The nanobody covered a mostly helical face of a toxin from Cytophagales, where a hydrophobic patch lies between acidic side chains and borders the N-terminal loop. The sequence shown may be only one domain of the toxin.

Target: MVLYQLSPAAEEDLIAIWLYLAENASEQVADNIIDELSDACQHLAQNPLTGRNRNELRKDLRSFPVSSYLIFYDIIALNHIVVRRVLHQRRDVNTILEG

Starting nanobody: QVQLQESGGGLVQAGGSLTLSCAVSGLIVRPHAVGWFRQAPGKEREFVAAIKVGSGTTYYTDSVKGRFTISRDNAKNTVFLQMNSLKPEDTAVYYCAATRILSFGDYSLPEGYSYWGQGTQVTVSS

Structure prediction before any mutation:
């Protein structure tokens, strides 16, 4: 059963996160962070109202923090979310999300 | 060029054992998960086992639990499937598969895997 999907932008975000951590820490650290993000995505799909409502950024968008990152997602249907972005907490999310 | 290369297949008597290997090369990022699927003649490809590369968490289809063990060696980018107590119904072409970054939260779904090997034949005689 499909619990969540990643947008193309979210996939690229995760690739960038893995590469950054592998280069600047270790491959093990990078693997562990991706696992944490994966576990969080699965949890959010099952409990989609857990994340903070972010209507100030985009209608019906939600976010959930994991380590130094924010998962931004939309609820598509019962037990189904789409992860839109995964961004570092210190980035200017208003600018990034507007395009 | 991403390549998945299976090895270790062959012919074995019922009750015997085989170890399959899947060597992953050409990926810019390490896959989040690697899985094994199998396809018997005239049947659809079915999930066998998967492992999360970071944590080592494993998943198995019910019919292989207790008989098969999936493991990984991250330094060699290789995943193994130890198959014990083999039965004739285990006869199939076994494929390894890897995610690009994440699967769809269900590691048993082939749609969550972006890269596939060519397969290795396992034949279990009665």
């Amino acid at each position: 059963m499909v619990l969540y999907q990643l947008s193309p932008a979210a996939e690229e975000d995760l690739i960038a996160i893995w590469l950054y951590l592998a280069e600047n820490a270790s491959e093990q650290v990078a693997d562990n962070i991706i696992d944490e993000l994966s576990d969080a995505c699965q949890h959010l799909a099952q409990n989609p109202l857990t994340g903070r409502n972010r209507n100030e950024l985009r209608k019906d968008l939600r976010s959930f923090p994991v380590s130094s990152y924010l998962i931004f997602y939309d609820i598509i249907a019962l037990n189904h979310i789409v992860v839109r972005r995964v961004l570092h907490q210190r980035r200017d999310v208003n600018t990034i999300l507007e395009g | 060029q991403v390549q998945l290369q299976e090895s270790g297949g062959g012919l074995v008597q019922a009750g015997g054992s085989l170890t399959l290997s899947c060597a992953v090369s050409g990926l810019i990022v390490r896959p989040h998960a690697v899985g094994w699927f199998r396809q018997a003649p005239g049947k659809e490809r079915e999930f066998v086992a998967a492992i999360k590369v970071g944590s080592g968490t494993t998943y198995y289809t019910d019919s292989v639990k207790g008989r098969f063990t999936i493991s990984r060696d991250n330094a060699k980018n290789t995943v193994f499937l130890q198959m014990n107590s083999l039965k004739p119904e285990d006869t199939a072409v076994y494929y390894c598969a890897a995610t690009r970054i994440l699967s769809f939260g269900d590691y048993s779904l082939p749609e969550g895997y972006s890269y596939w090997g060519q397969g290795t034949q396992v034949t279990v005689s009665s």

All structures, and all gains or losses in binding, were computed rather than measured. Numbering runs sequentially along each chain, not by an antibody scheme. Each mutant was made from, and compared with, the best design so far, called the template. Mutations always refer to the nanobody.

## Mutant 1: P31L

Pro31 in CDR1 had no consistent contact with the target. Leucine there was predicted to weaken binding, and the template stayed. The complex could not be modelled reliably, perhaps because proline's rigid ring had helped shape the loop.

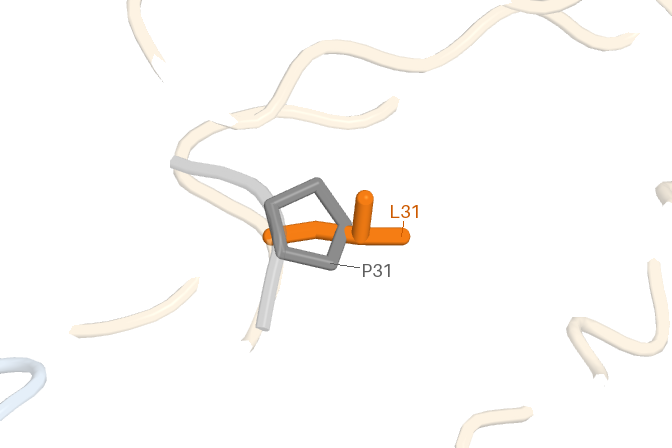
P31L, with no target residue near enough to draw; close-ups show old side chains in gray, new ones in orange and target residues in blue. Dashes in these pictures mark polar contacts in a single prediction; the text goes by what most predictions agree on, which may be fewer bonds.

## Mutant 2: R30H, L102V, F104Y

Arg30 in CDR1 lay against the target's Trp18 and formed salt bridges with Glu27 and Asp31. In CDR3, Leu102 touched the target's Tyr4, Leu6, Leu14 and Ser38, while Phe104 touched Gln5. Together the mutations were predicted to strengthen binding, and this became the template.

His30 kept the same partners, with hydrogen bonds replacing the salt bridges. Val102 retained Leu14 and Ser38. Tyr104 spread along the target's Tyr4, Gln5 and Leu6 and formed a backbone-to-backbone hydrogen bond with Leu3. A closer fit to that loop may have helped, though no mutation was tested alone.

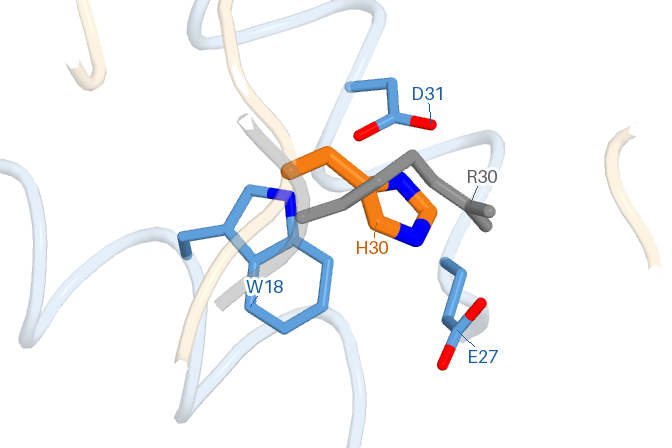
R30H beside the target's Trp18, Glu27 and Asp31.

## Mutant 3: H30V

His30 rested against the target's Trp18 and hydrogen-bonded to Glu27 and Asp31. With valine, predicted binding weakened sharply, so histidine stayed. No dependable binding mode emerged. Unlike histidine or arginine, valine offers acidic neighbours no hydrogen bond donor, which probably mattered.

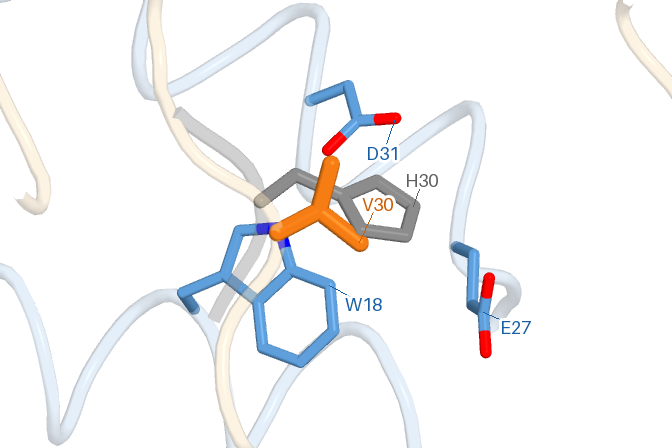
H30V with the target's Trp18, Glu27 and Asp31.

## Mutant 4: V29L

Val29 in CDR1 sat against the target's Ile15, Trp18 and Leu19. Leucine was predicted to weaken binding greatly and was not kept. It reached only Trp18, while the nanobody's Val102 traded the target's Leu14 for Tyr4. The longer side chain apparently fitted the patch less well and unsettled the interface.

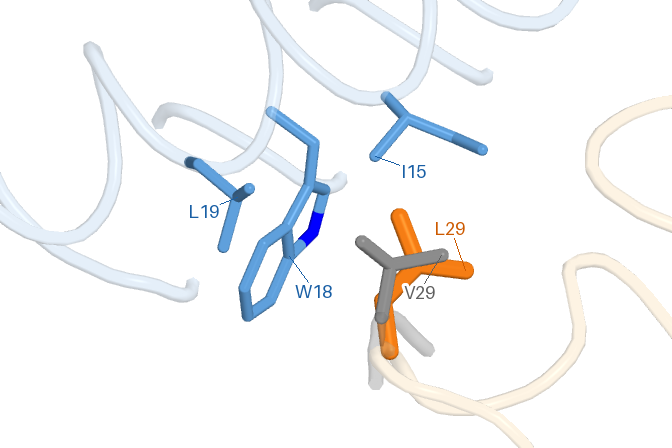
V29L beside the target's Ile15, Trp18 and Leu19.

## Mutant 5: I101L, Y104K

In CDR3, Ile101 nestled among the target's Leu14, Ile15 and Ile34, and Tyr104 lined its N-terminal loop. The pair was predicted to weaken binding severely, leaving the template unchanged. The nanobody's placement became uncertain. Either the altered branching at 101 or the loss of the ring at 104 could have been responsible.

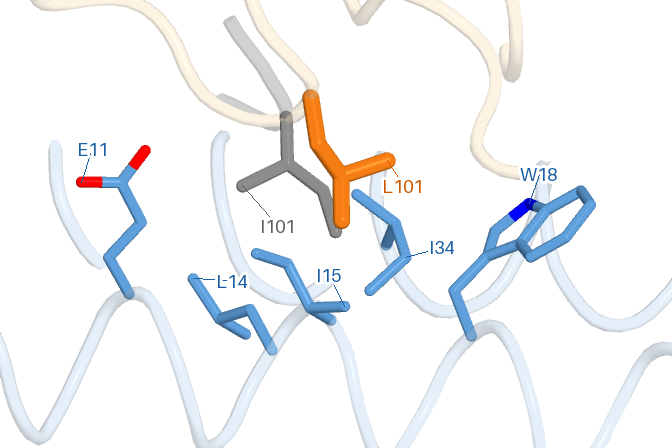
I101L among the target's Glu11, Leu14, Ile15, Trp18 and Ile34.

## Mutant 6: S103G, D106V

Ser103 in CDR3 hydrogen-bonded through its backbone to the target's Tyr4, and Asp106 only grazed Met1. Predicted binding strengthened, and both mutations entered the template.

Gly103 kept the Tyr4 bond and added a backbone bond to the target's Ser38, while Val106 made no lasting contact. Glycine may have let the loop settle closer, although removing a negative charge near an acidic surface could also have helped.

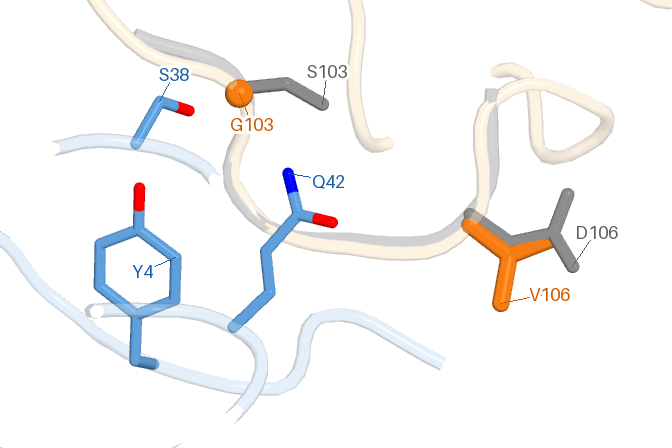
S103G and D106V, with the target's Tyr4, Ser38 and Gln42.

## Mutant 7: H30R, K52R, G103W

His30 touched the target's Trp18, Glu27 and Asp31, Lys52 in CDR2 paired with Asp35 and Asp39, and Gly103 bonded to Tyr4 and Ser38. The combination was predicted to weaken binding substantially and was dropped.

Arg30 formed salt bridges with Glu27 and Asp31 but left Trp18. Arg52 and Trp103 preserved their predecessors' bonds. Elsewhere, the nanobody's Val53 slipped off the target's Asp31, and Leu109 off Met1. Added bulk may have loosened the fit, but the individual effects were not separable.

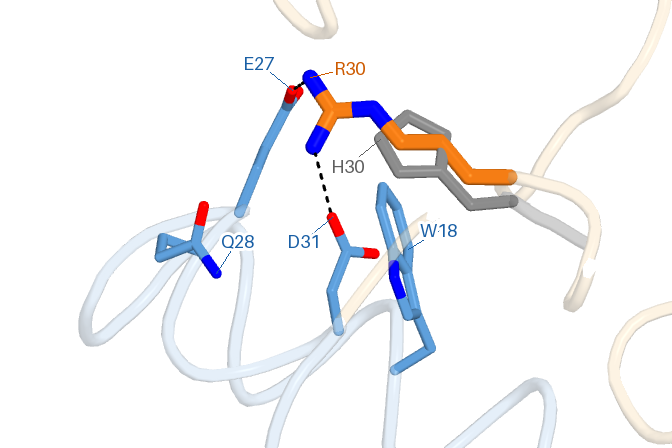
H30R near the target's Trp18, Glu27, Gln28 and Asp31.

## Mutant 8: H30R, V102R

His30 lay by the target's Trp18, Glu27 and Asp31, and Val102 against Leu6, Leu14 and Ser38. A steep weakening of binding was predicted, so the template stood. Modelling gave no trustworthy complex. Since the starting design accommodated Arg30, the likelier cause was a long, charged side chain in the largely hydrophobic site at 102.

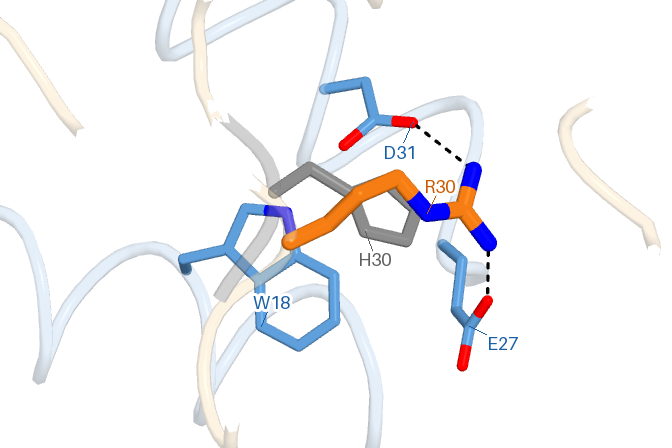
H30R with the target's Trp18, Glu27 and Asp31.

## Mutant 9: P31L

Pro31 still made no regular target contact in the current template. This time leucine was predicted to weaken binding strongly, and proline stayed. Again the nanobody found no reliable placement, consistent with a role for proline in shaping CDR1.

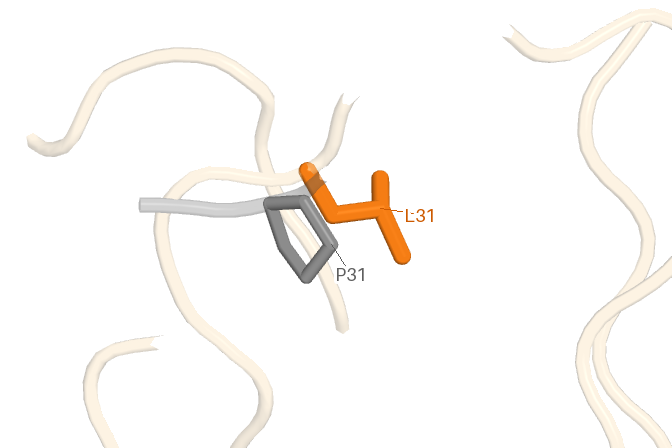
P31L, with no target residue within drawing range.

## Mutant 10: G103Q

The backbone of Gly103 bonded to the target's Tyr4 and Ser38. Glutamine was predicted to weaken binding and was not adopted. The Ser38 bond disappeared, although the nanobody's Gly105 gained a backbone bond to the target's Gln42. Tryptophan at 103 had kept both bonds in another mutant with weaker predicted binding, so crowding may explain more than that one bond does.

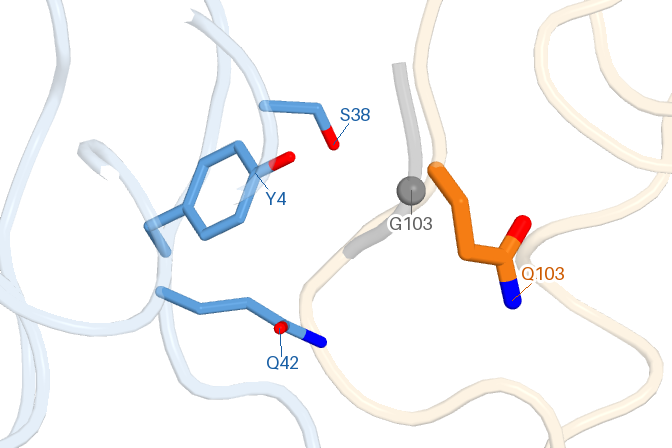
G103Q beside the target's Tyr4, Ser38 and Gln42.

## Mutant 11: I101P

Ile101 filled the space between the target's Leu14, Ile15 and Ile34. Predicted binding was much weaker with proline, and isoleucine remained. Pro101 merely brushed Ile34, and the nanobody's Ile28 lost the target's Leu19. Proline was probably too short for this site and may also have bent CDR3.

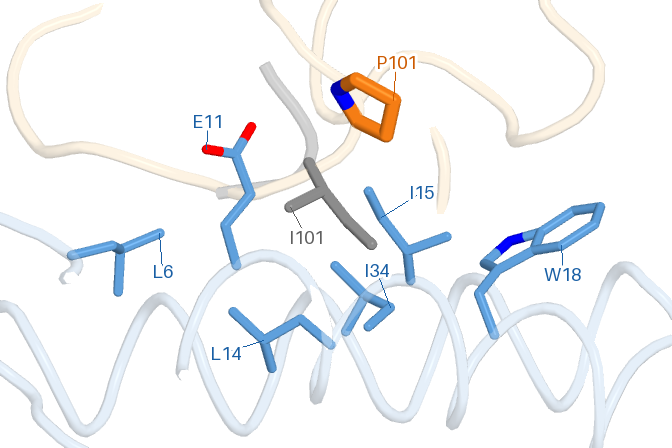
I101P with the target's Leu6, Glu11, Leu14, Ile15, Trp18 and Ile34.

## Mutant 12: H30R, R100K, V102T

His30 touched the target's Trp18, Glu27 and Asp31. In CDR3, Arg100 formed a salt bridge with Glu11, and Val102 met Leu6, Leu14 and Ser38. These mutations were predicted to weaken binding, and none was retained.

Arg30 paired with both acids but lost Trp18, and Lys100 hardly reached Glu11. Thr102 hydrogen-bonded to the target's Tyr4 but gave up both leucines. The new polar bonds seemingly did not repay the lost hydrophobic contact and Glu11 pairing.

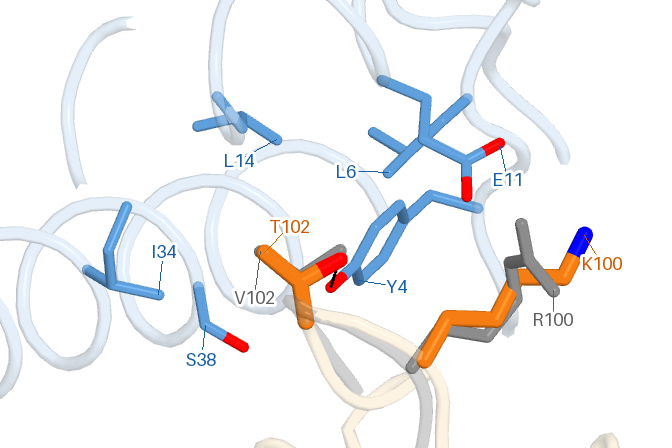
V102T and R100K, with the target's Tyr4, Leu6, Glu11, Leu14, Ile34 and Ser38.

## Mutant 13: R100Q, Y107D, E111F

In CDR3, Arg100 paired with the target's Glu11, Tyr107 skimmed Asp39 and Gln42, and Glu111 had no persistent partner. The mutant was predicted to weaken binding by a wide margin and was set aside.

None of the new residues held a target contact, and the nanobody's Ile28, Val29 and Ile101 each lost a hydrophobic partner. Losing the salt bridge plausibly contributed, as could placing Asp107 near the target's Asp39.

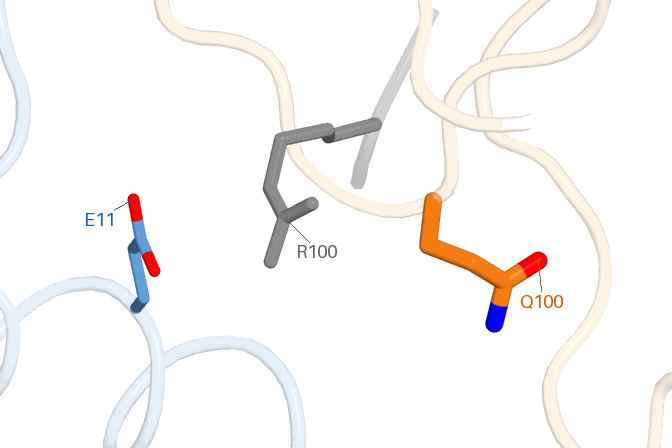
R100Q beside the target's Glu11.

## Mutant 14: G54M, R100N, Y107N

Gly54 in CDR2 made a backbone hydrogen bond to the target's Gln28. Arg100 paired with Glu11, and Tyr107 lightly touched Asp39 and Gln42. Binding was predicted to weaken drastically, and the template stayed. No convincing complex formed in the model. Asparagine could not replace arginine's charge, and methionine may have crowded the target's helix, but neither effect was isolated.

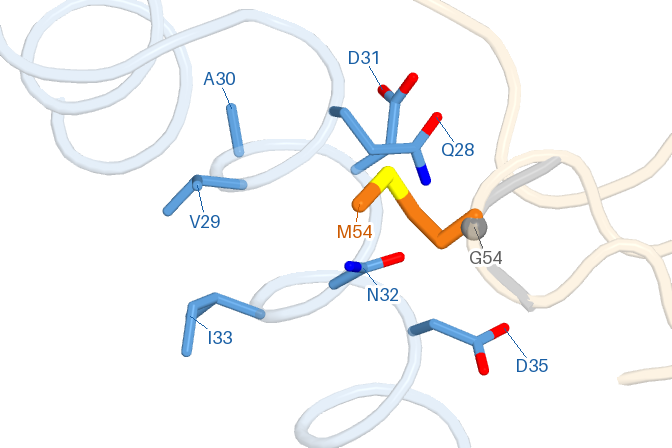
G54M laid onto the earlier design's pose, near the target's Gln28, Asp31, Asn32 and Asp35.

## Mutant 15: H32Y

His32 in CDR1 rested against the target's Asp35 and Ser38. Tyrosine was predicted to strengthen binding and joined the template.

Tyr32 kept both contacts and added a hydrogen bond to Asp35, suggesting that a larger ring with a hydroxyl suited this polar edge. The nanobody's Ile28 gained the target's Ile15, and framework Lys76 formed a salt bridge with Asp31. These gains apparently outweighed some lost packing by the nanobody's Val29 and His30.

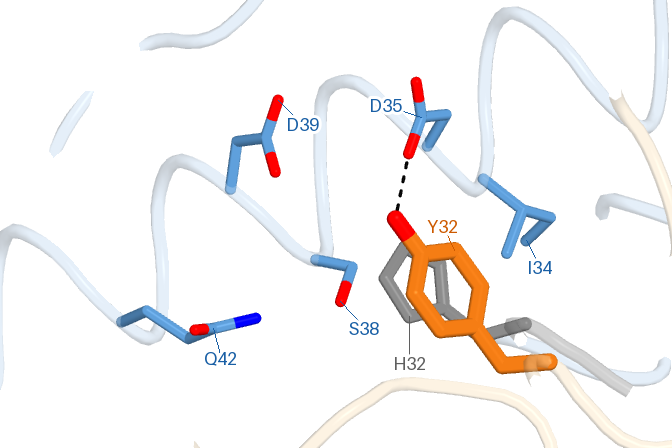
H32Y with the target's Ile34, Asp35, Ser38, Asp39 and Gln42.

## Mutant 16: P31L, S55K

Neither Pro31 nor Ser55, in CDR2, consistently touched the target in this template. The pair was predicted to weaken binding markedly and was not carried forward.

Leu31 reached the target's Trp18 and Ile34, and Lys55 paired with Asp35. However, the nanobody shifted, pulling its Ile28 off the target's Ile15 and its Val29 off Ile15 and Trp18. Given the earlier P31L results, a reshaped CDR1 was the likeliest cause.

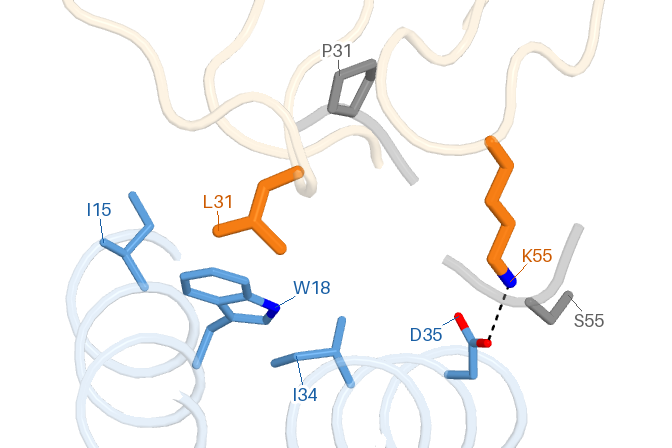
P31L and S55K, with the target's Ile15, Trp18, Ile34 and Asp35.

## The resulting design

Mutant 15 was the best overall, carrying R30H, H32Y, L102V, S103G, F104Y and D106V. Its interface was modelled with confidence, and it was predicted to bind far more strongly than the starting nanobody.

Final nanobody: QVQLQESGGGLVQAGGSLTLSCAVSGLIVHPYAVGWFRQAPGKEREFVAAIKVGSGTTYYTDSVKGRFTISRDNAKNTVFLQMNSLKPEDTAVYYCAATRIVGYGVYSLPEGYSYWGQGTQVTVSS

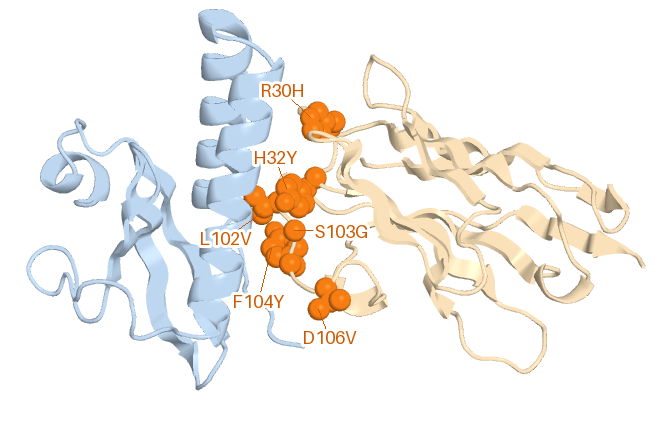
The final complex, with the target pale blue, the nanobody pale orange and side chains that differ from the start as orange spheres.

## What the target wants

The predictions favored aliphatic side chains at nanobody positions 28, 29, 101 and 102, covering the target's Leu14, Ile15, Trp18, Leu19 and Ile34. Shape mattered, with valine preferred to leucine at 29 and isoleucine to proline at 101. Along the target's N-terminal loop, the favored designs had glycine at 103, bonding through its backbone, and tyrosine at 104.

At the acidic rim, the predictions favored hydrogen bond donors and positive charges. The nanobody's His30 and Lys76 engaged the target's Asp31, Tyr32 and Lys52 engaged Asp35, and Arg100 engaged Glu11.

They argued against leucine in place of Pro31, despite proline's lack of contacts, as well as valine at 30 and bulk at 103. Replacing Arg100 or making 102 polar also looked unfavorable, though both were tested only alongside other mutations. New salt bridges did not improve predicted binding when hydrophobic contact was lost with them.